Mutations in a minibinder against SarZ

The target was the HTH-type transcriptional regulator SarZ.

Target sequence: MTKDNKFLTQFQTDSESIGFVFMKTYSSWHTNIKNCLKKQSITHPQFIVLATLAYLSQQPDEITQVILSNKTNIDVMTISQILENLEKKDYIKRSCSIKDSRAKSIQLTQKGLNKANETVPLVEQIDKDFFSTLQGDKEQFMKMLLTLLKTNMEG

Starting binder sequence: DEALELANLLVDEVAFDQEAGRRMLFVYLNYKISRDPAYGEADRKRGLREARKGFREFMDAISRGKFFFPPDVMRDLREAYRLIMQ

All structures and outcomes here were computed by a prediction model rather than measured, so real binding may differ.

The first variant put F16S into the starting design, which served as the reference until a better design replaced it. Predicted affinity decreased sharply. F16 sat in a binder loop, with its ring nestled against target H44, P45, I48 and I74. With serine there, the model could no longer place the binder reliably. A small hydroxyl side chain cannot cover a largely nonpolar patch as a phenyl ring does, so the mutation probably removed a hydrophobic anchor. F16 was kept.

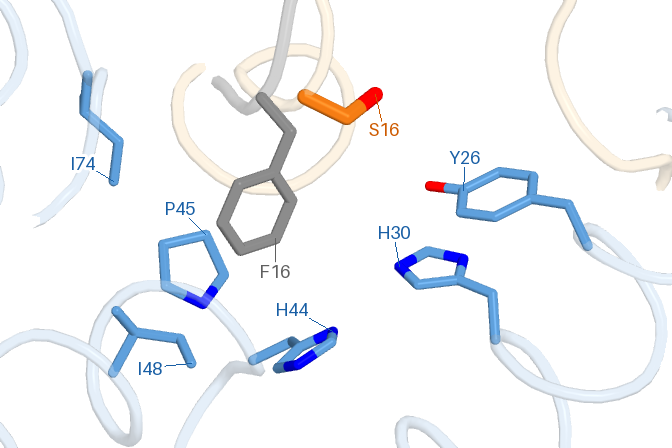
F16S laid onto the reference pose, with the old side chain in gray, the new one in orange, and target Y26, H30, H44, P45, I48 and I74 in blue. The close-ups each come from a single predicted structure, whose polar contacts are dashed; a bond that most other predictions lack is treated as absent in the text.

E13R, in binder helix 1, was expected to reduce affinity greatly. The glutamate had formed a salt bridge with target K34, and the arginine variant had no dependable binding mode. The likely cause was the charge reversal, which removed an attraction and set a positive side chain beside a positive lysine. The reference stayed as it was.

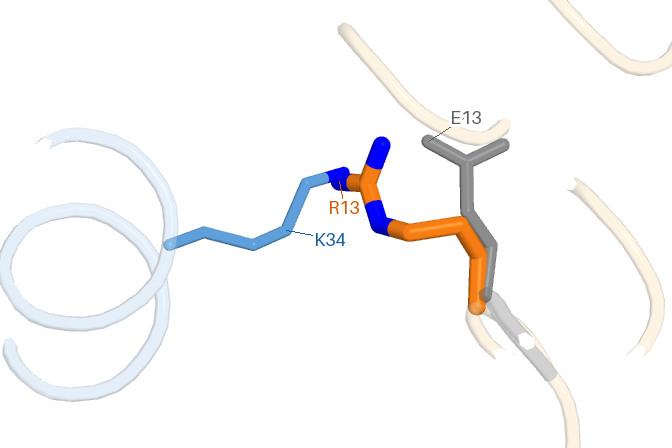
E13R superimposed on the reference pose, with target K34.

With D12F, also in helix 1, the modelled interface deteriorated badly. D12 had hydrogen bonded to target T43 and Q46 while resting against T43 and P45. Phenylalanine left the binder's position uncertain. Its ring is bulky and cannot replace those hydrogen bonds, which presumably made it a poor match for this polar site. The mutation was dropped.

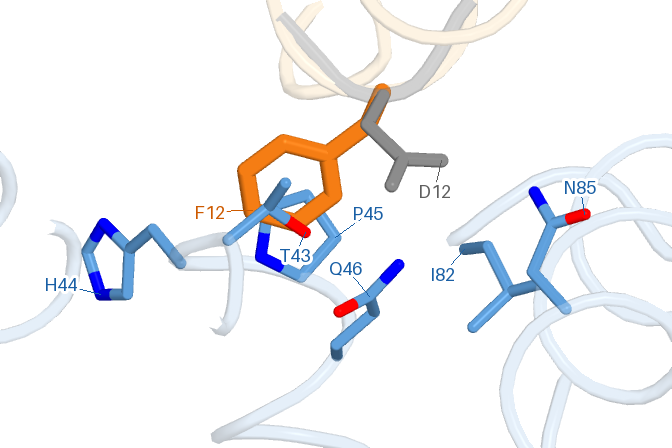
D12F laid onto the reference pose, among target T43, H44, P45, Q46, I82 and N85.

At the same position, D12E increased predicted affinity. Glutamate preserved the hydrogen bonds to target T43 and Q46 and also bonded to N85. Its packing shifted from target T43 and P45 to T43, Q46 and I82. The extra methylene seems to have let the same acidic group reach further across the site without giving up its original hydrogen-bond partners. This variant became the reference.

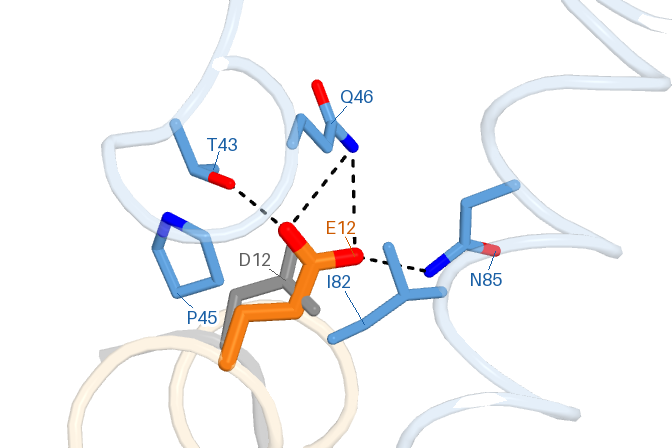
D12E with target T43, P45, Q46, I82 and N85.

R22L, in binder helix 2, left predicted affinity about the same. Arginine had lain against target D75 and formed a salt bridge with it. Leucine gave up the charge pairing but stayed in contact with D75 and also reached target M77. The new nonpolar contact may have offset the lost salt bridge. The reference retained R22.

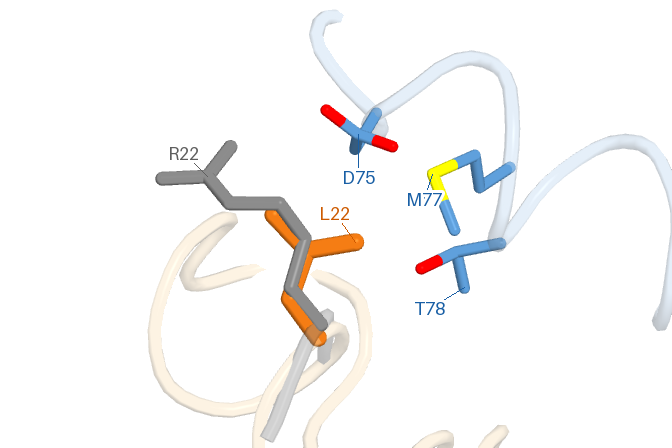
R22L beside target D75, M77 and T78.

The next variant carried E12M in helix 1, which was expected to hurt a great deal. The reference glutamate had hydrogen bonded to target T43, Q46 and N85, whereas methionine gave no trustworthy placement of the binder. Methionine is similarly long and flexible, but uncharged and poor at hydrogen bonding, which suggested that reach alone was not enough. E12 stayed.

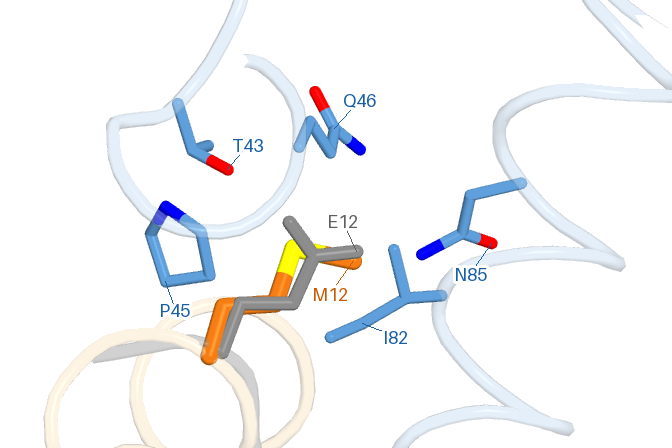
E12M among target T43, P45, Q46, I82 and N85.

Predicted affinity decreased with Q18S, in binder helix 2. Glutamine had hydrogen bonded to both the backbone and the side chain of target N73, and had lain along the loop formed by N73, I74 and D75. Serine only grazed N73 and D75. It was probably too short to bring its hydroxyl within bonding distance of that loop, and it was not carried forward.

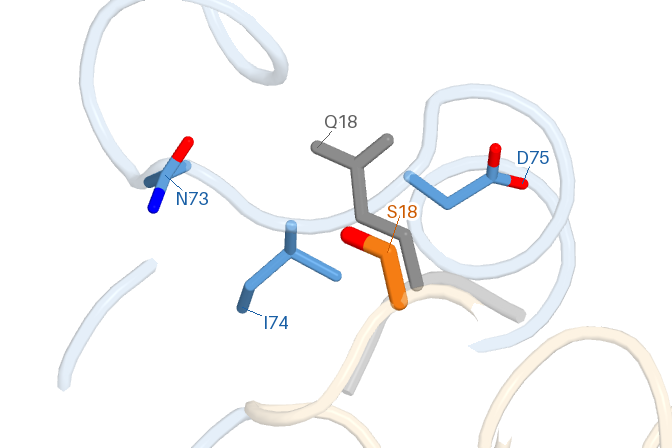
Q18S next to target N73, I74 and D75.

R22H, further along helix 2, was expected to reduce affinity. Histidine remained against target D75, but a hydrogen bond replaced the salt bridge, and binder Q18 lost its packing against target I74. Since leucine had given up the salt bridge at no clear cost, lost charge was unlikely to be the whole explanation. Histidine lacked leucine's contact with target M77, and the change at binder Q18 may have added to the penalty. R22 was kept.

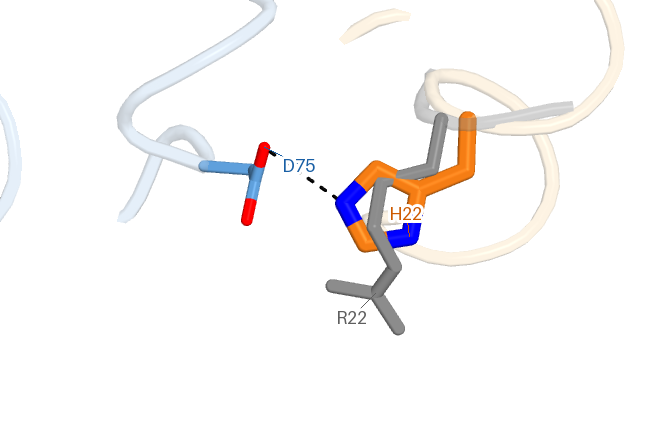
R22H with target D75.

The modelled interface improved with Q18N in helix 2. Glutamine's hydrogen bonds had gone to target N73 alone, through its backbone and side chain. Asparagine bonded to the backbone of both N73 and D75, and kept the packing against I74 and D75. The shorter amide apparently fitted the main chain of this target loop better, while offering bonds that serine had not made. The new reference carried D12E and Q18N.

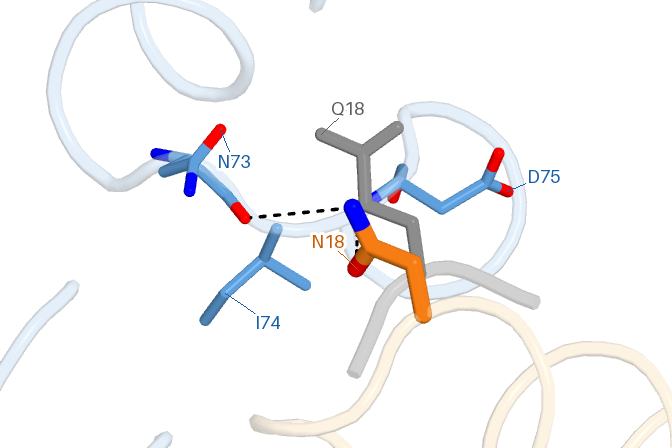
Q18N alongside target N73, I74 and D75.

Y28Q, in binder helix 2, brought a large decrease in predicted affinity. The tyrosine had leaned on target Q81, whereas glutamine made only marginal contact with it. The hydrogen bond between binder N8 and target N85 disappeared too. The broad aromatic ring may therefore have helped to seat the neighbouring part of the binder, as well as covering Q81. The mutation was discarded.

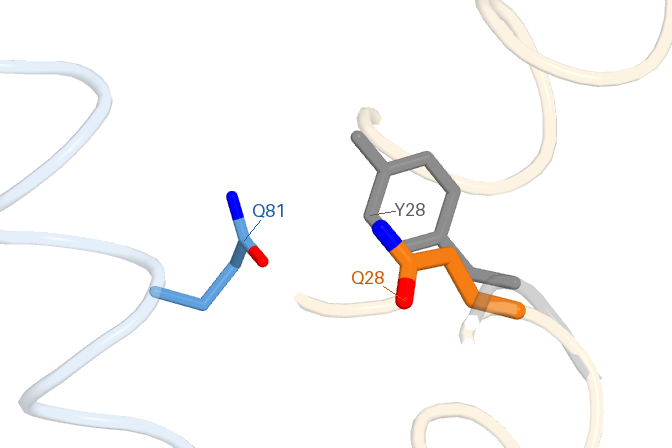
Y28Q beside target Q81.

Back in helix 1, E12N was expected to reduce affinity severely. In place of glutamate's bonds to target T43, Q46 and N85, there was no reliably modelled complex. Asparagine can hydrogen bond, but it is shorter and neutral. The similarly sized aspartate had supported an interface in the starting design, which pointed to the carboxylate as the important feature. The reference kept E12.

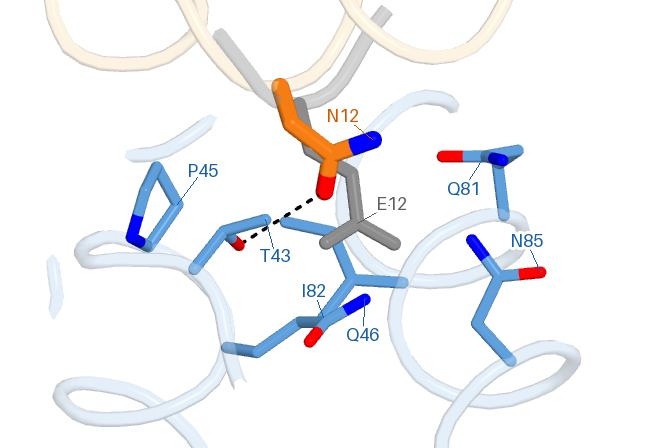
E12N with target T43, P45, Q46, Q81, I82 and N85.

When L25T was made in helix 2, the modelled interface deteriorated. Leucine had fitted against target M77 and Q81, while threonine merely brushed M77 and T78. Being shorter, more polar and branched close to the backbone, threonine probably could not fill the space against this target helix. L25 remained in place.

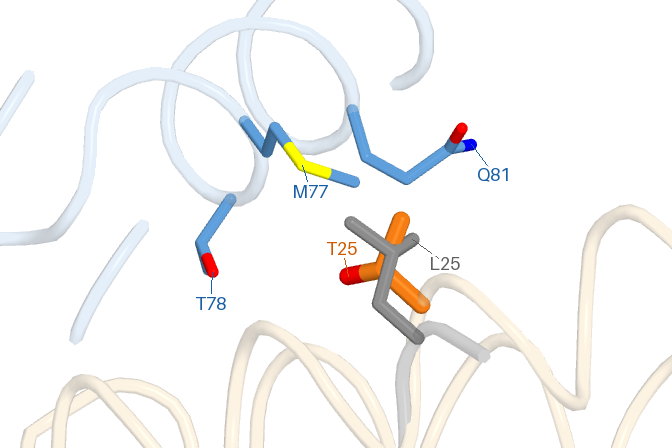
L25T near target M77, T78 and Q81.

E12V, in helix 1, decreased predicted affinity steeply. Glutamate had combined hydrogen bonds to target T43, Q46 and N85 with packing that included I82, but with valine the model could not settle on a bound arrangement. A short nonpolar side chain has nothing to offer those polar groups, consistent with the site needing an acid. The variant was set aside.

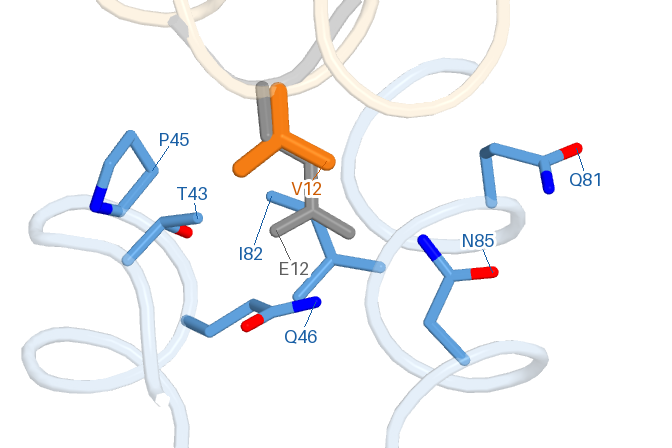
E12V among target T43, P45, Q46, Q81, I82 and N85.

Predicted affinity was essentially unchanged by V27I. Although the position lay in binder helix 2, neither valine nor isoleucine made any lasting contact with the target. Adding a methyl group to a side chain outside the interface would plausibly matter little. The reference kept V27.

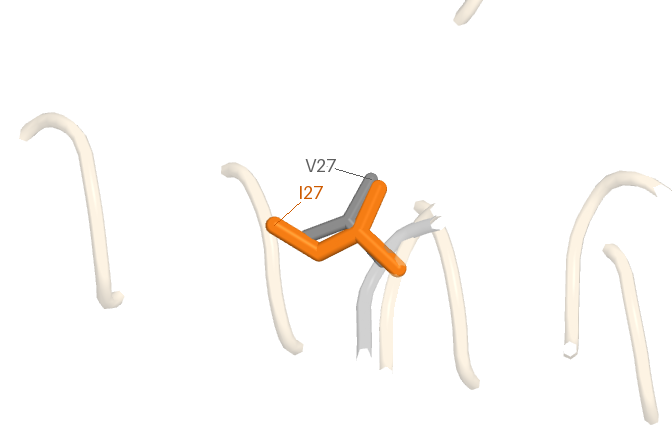
V27I, with no target residue close enough to be drawn.

P70E, in a binder loop, was expected to enhance affinity. Proline had made only glancing contact with target S27. Glutamate lay against target H30, hydrogen bonded to it, and formed a salt bridge with target K34. A longer, acidic side chain appeared to suit this histidine and lysine pair, engaging polar groups that proline could not. P70E joined D12E and Q18N in the new reference.

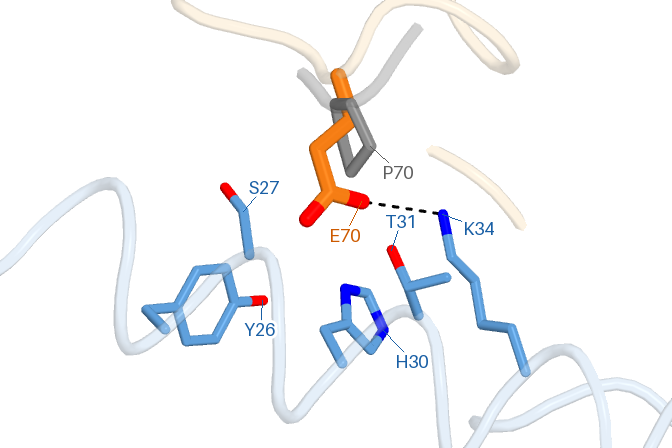
P70E with target Y26, S27, H30, T31 and K34.

In helix 2, L25A was expected to hurt. Alanine kept contact with target M77 but lost leucine's contact with Q81. Alanine is nonpolar and favors helices, so together with the threonine result this suggested that side-chain size mattered here. The mutation was not retained.

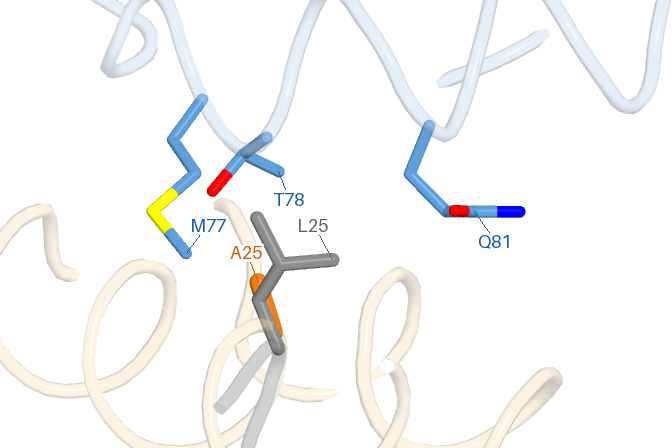
L25A beside target M77, T78 and Q81.

The helix 1 mutation E12R made the modelled interface deteriorate drastically. Glutamate had bonded to target T43, Q46 and N85 and rested against Q46 and I82, while the arginine variant could not be positioned with any certainty. Arginine is larger, positive and a hydrogen-bond donor, so it was probably ill suited to a site that accommodated a negatively charged acceptor. E12 was retained.

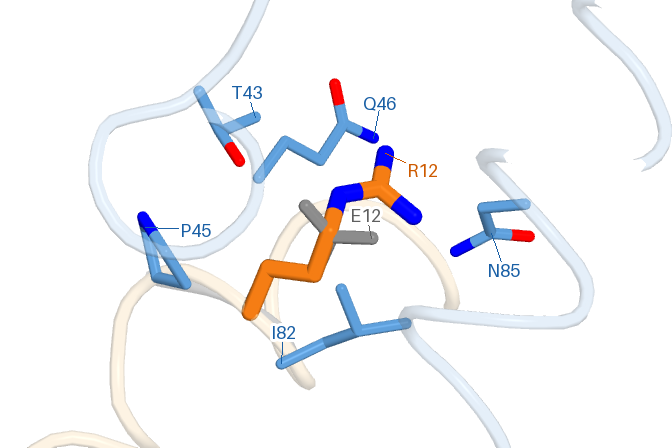
E12R laid onto the reference pose, with target T43, P45, Q46, I82 and N85.

L29K, in binder helix 2, was expected neither to help nor to hurt appreciably. Leucine had scarcely reached target Q81, whereas lysine hydrogen bonded to Q81 and formed a salt bridge with target E84. These added contacts did not explain the flat outcome, though the cost of ordering a lysine and stripping water from it may have cancelled the gain. The reference kept L29.

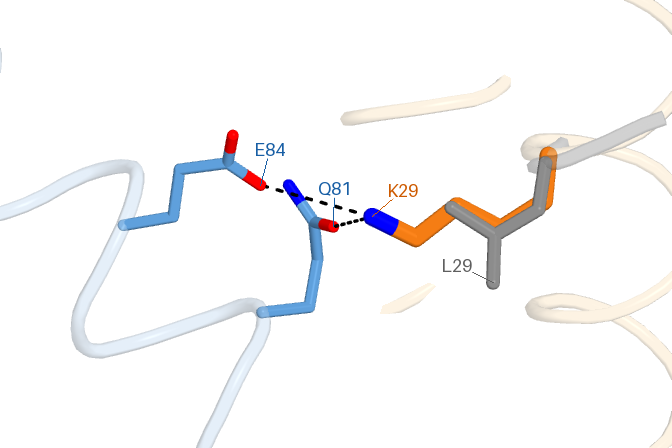
L29K with target Q81 and E84.

The best design overall carried D12E, Q18N and P70E. Its predicted affinity was far higher than that of the starting design, and its interface was modelled with confidence.

Final binder sequence: DEALELANLLVEEVAFDNEAGRRMLFVYLNYKISRDPAYGEADRKRGLREARKGFREFMDAISRGKFFFEPDVMRDLREAYRLIMQ

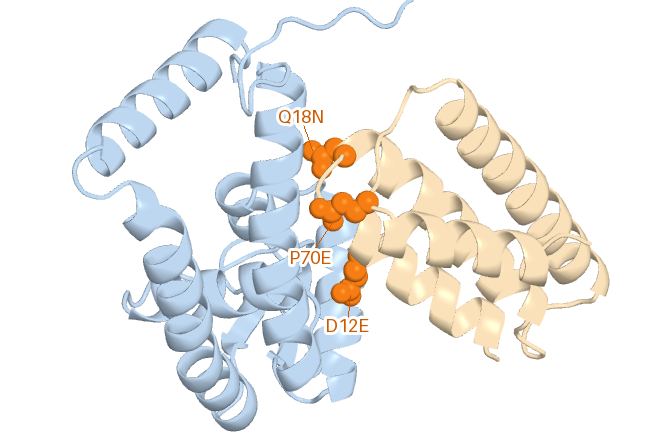
The whole final complex, with the target in pale blue, the binder in pale orange and the side chains that differ from the start as orange spheres.

Against SarZ, the predictions favored an acid at binder position 12, preferably glutamate, which reached target T43, Q46 and N85. They also favored acids around target K34, namely binder E70, which also engaged target H30, and binder E13, although its starting salt bridge was not among the final contacts. At binder position 18, an amide suited the target loop from N73 to D75, with asparagine preferred over glutamine.

Large side chains were favored for packing: binder F16 against target H44, P45, I48 and I74, binder L25 against target M77 and Q81, and binder Y28 against target Q81. Binder position 22 did about equally well with arginine or leucine, and the mutations tried at 27 and 29 made little difference. Binder N8, V11, A15, K32, F68 and D72 also contacted the target in the final model, but were never varied, so their preferences remained unknown.

The predictions argued most strongly against neutral or positive residues at binder position 12, charge reversal at 13, and exchanging the aromatic rings at 16 or 28 for smaller polar groups. They also disfavored serine at 18, histidine at 22 and small side chains at 25.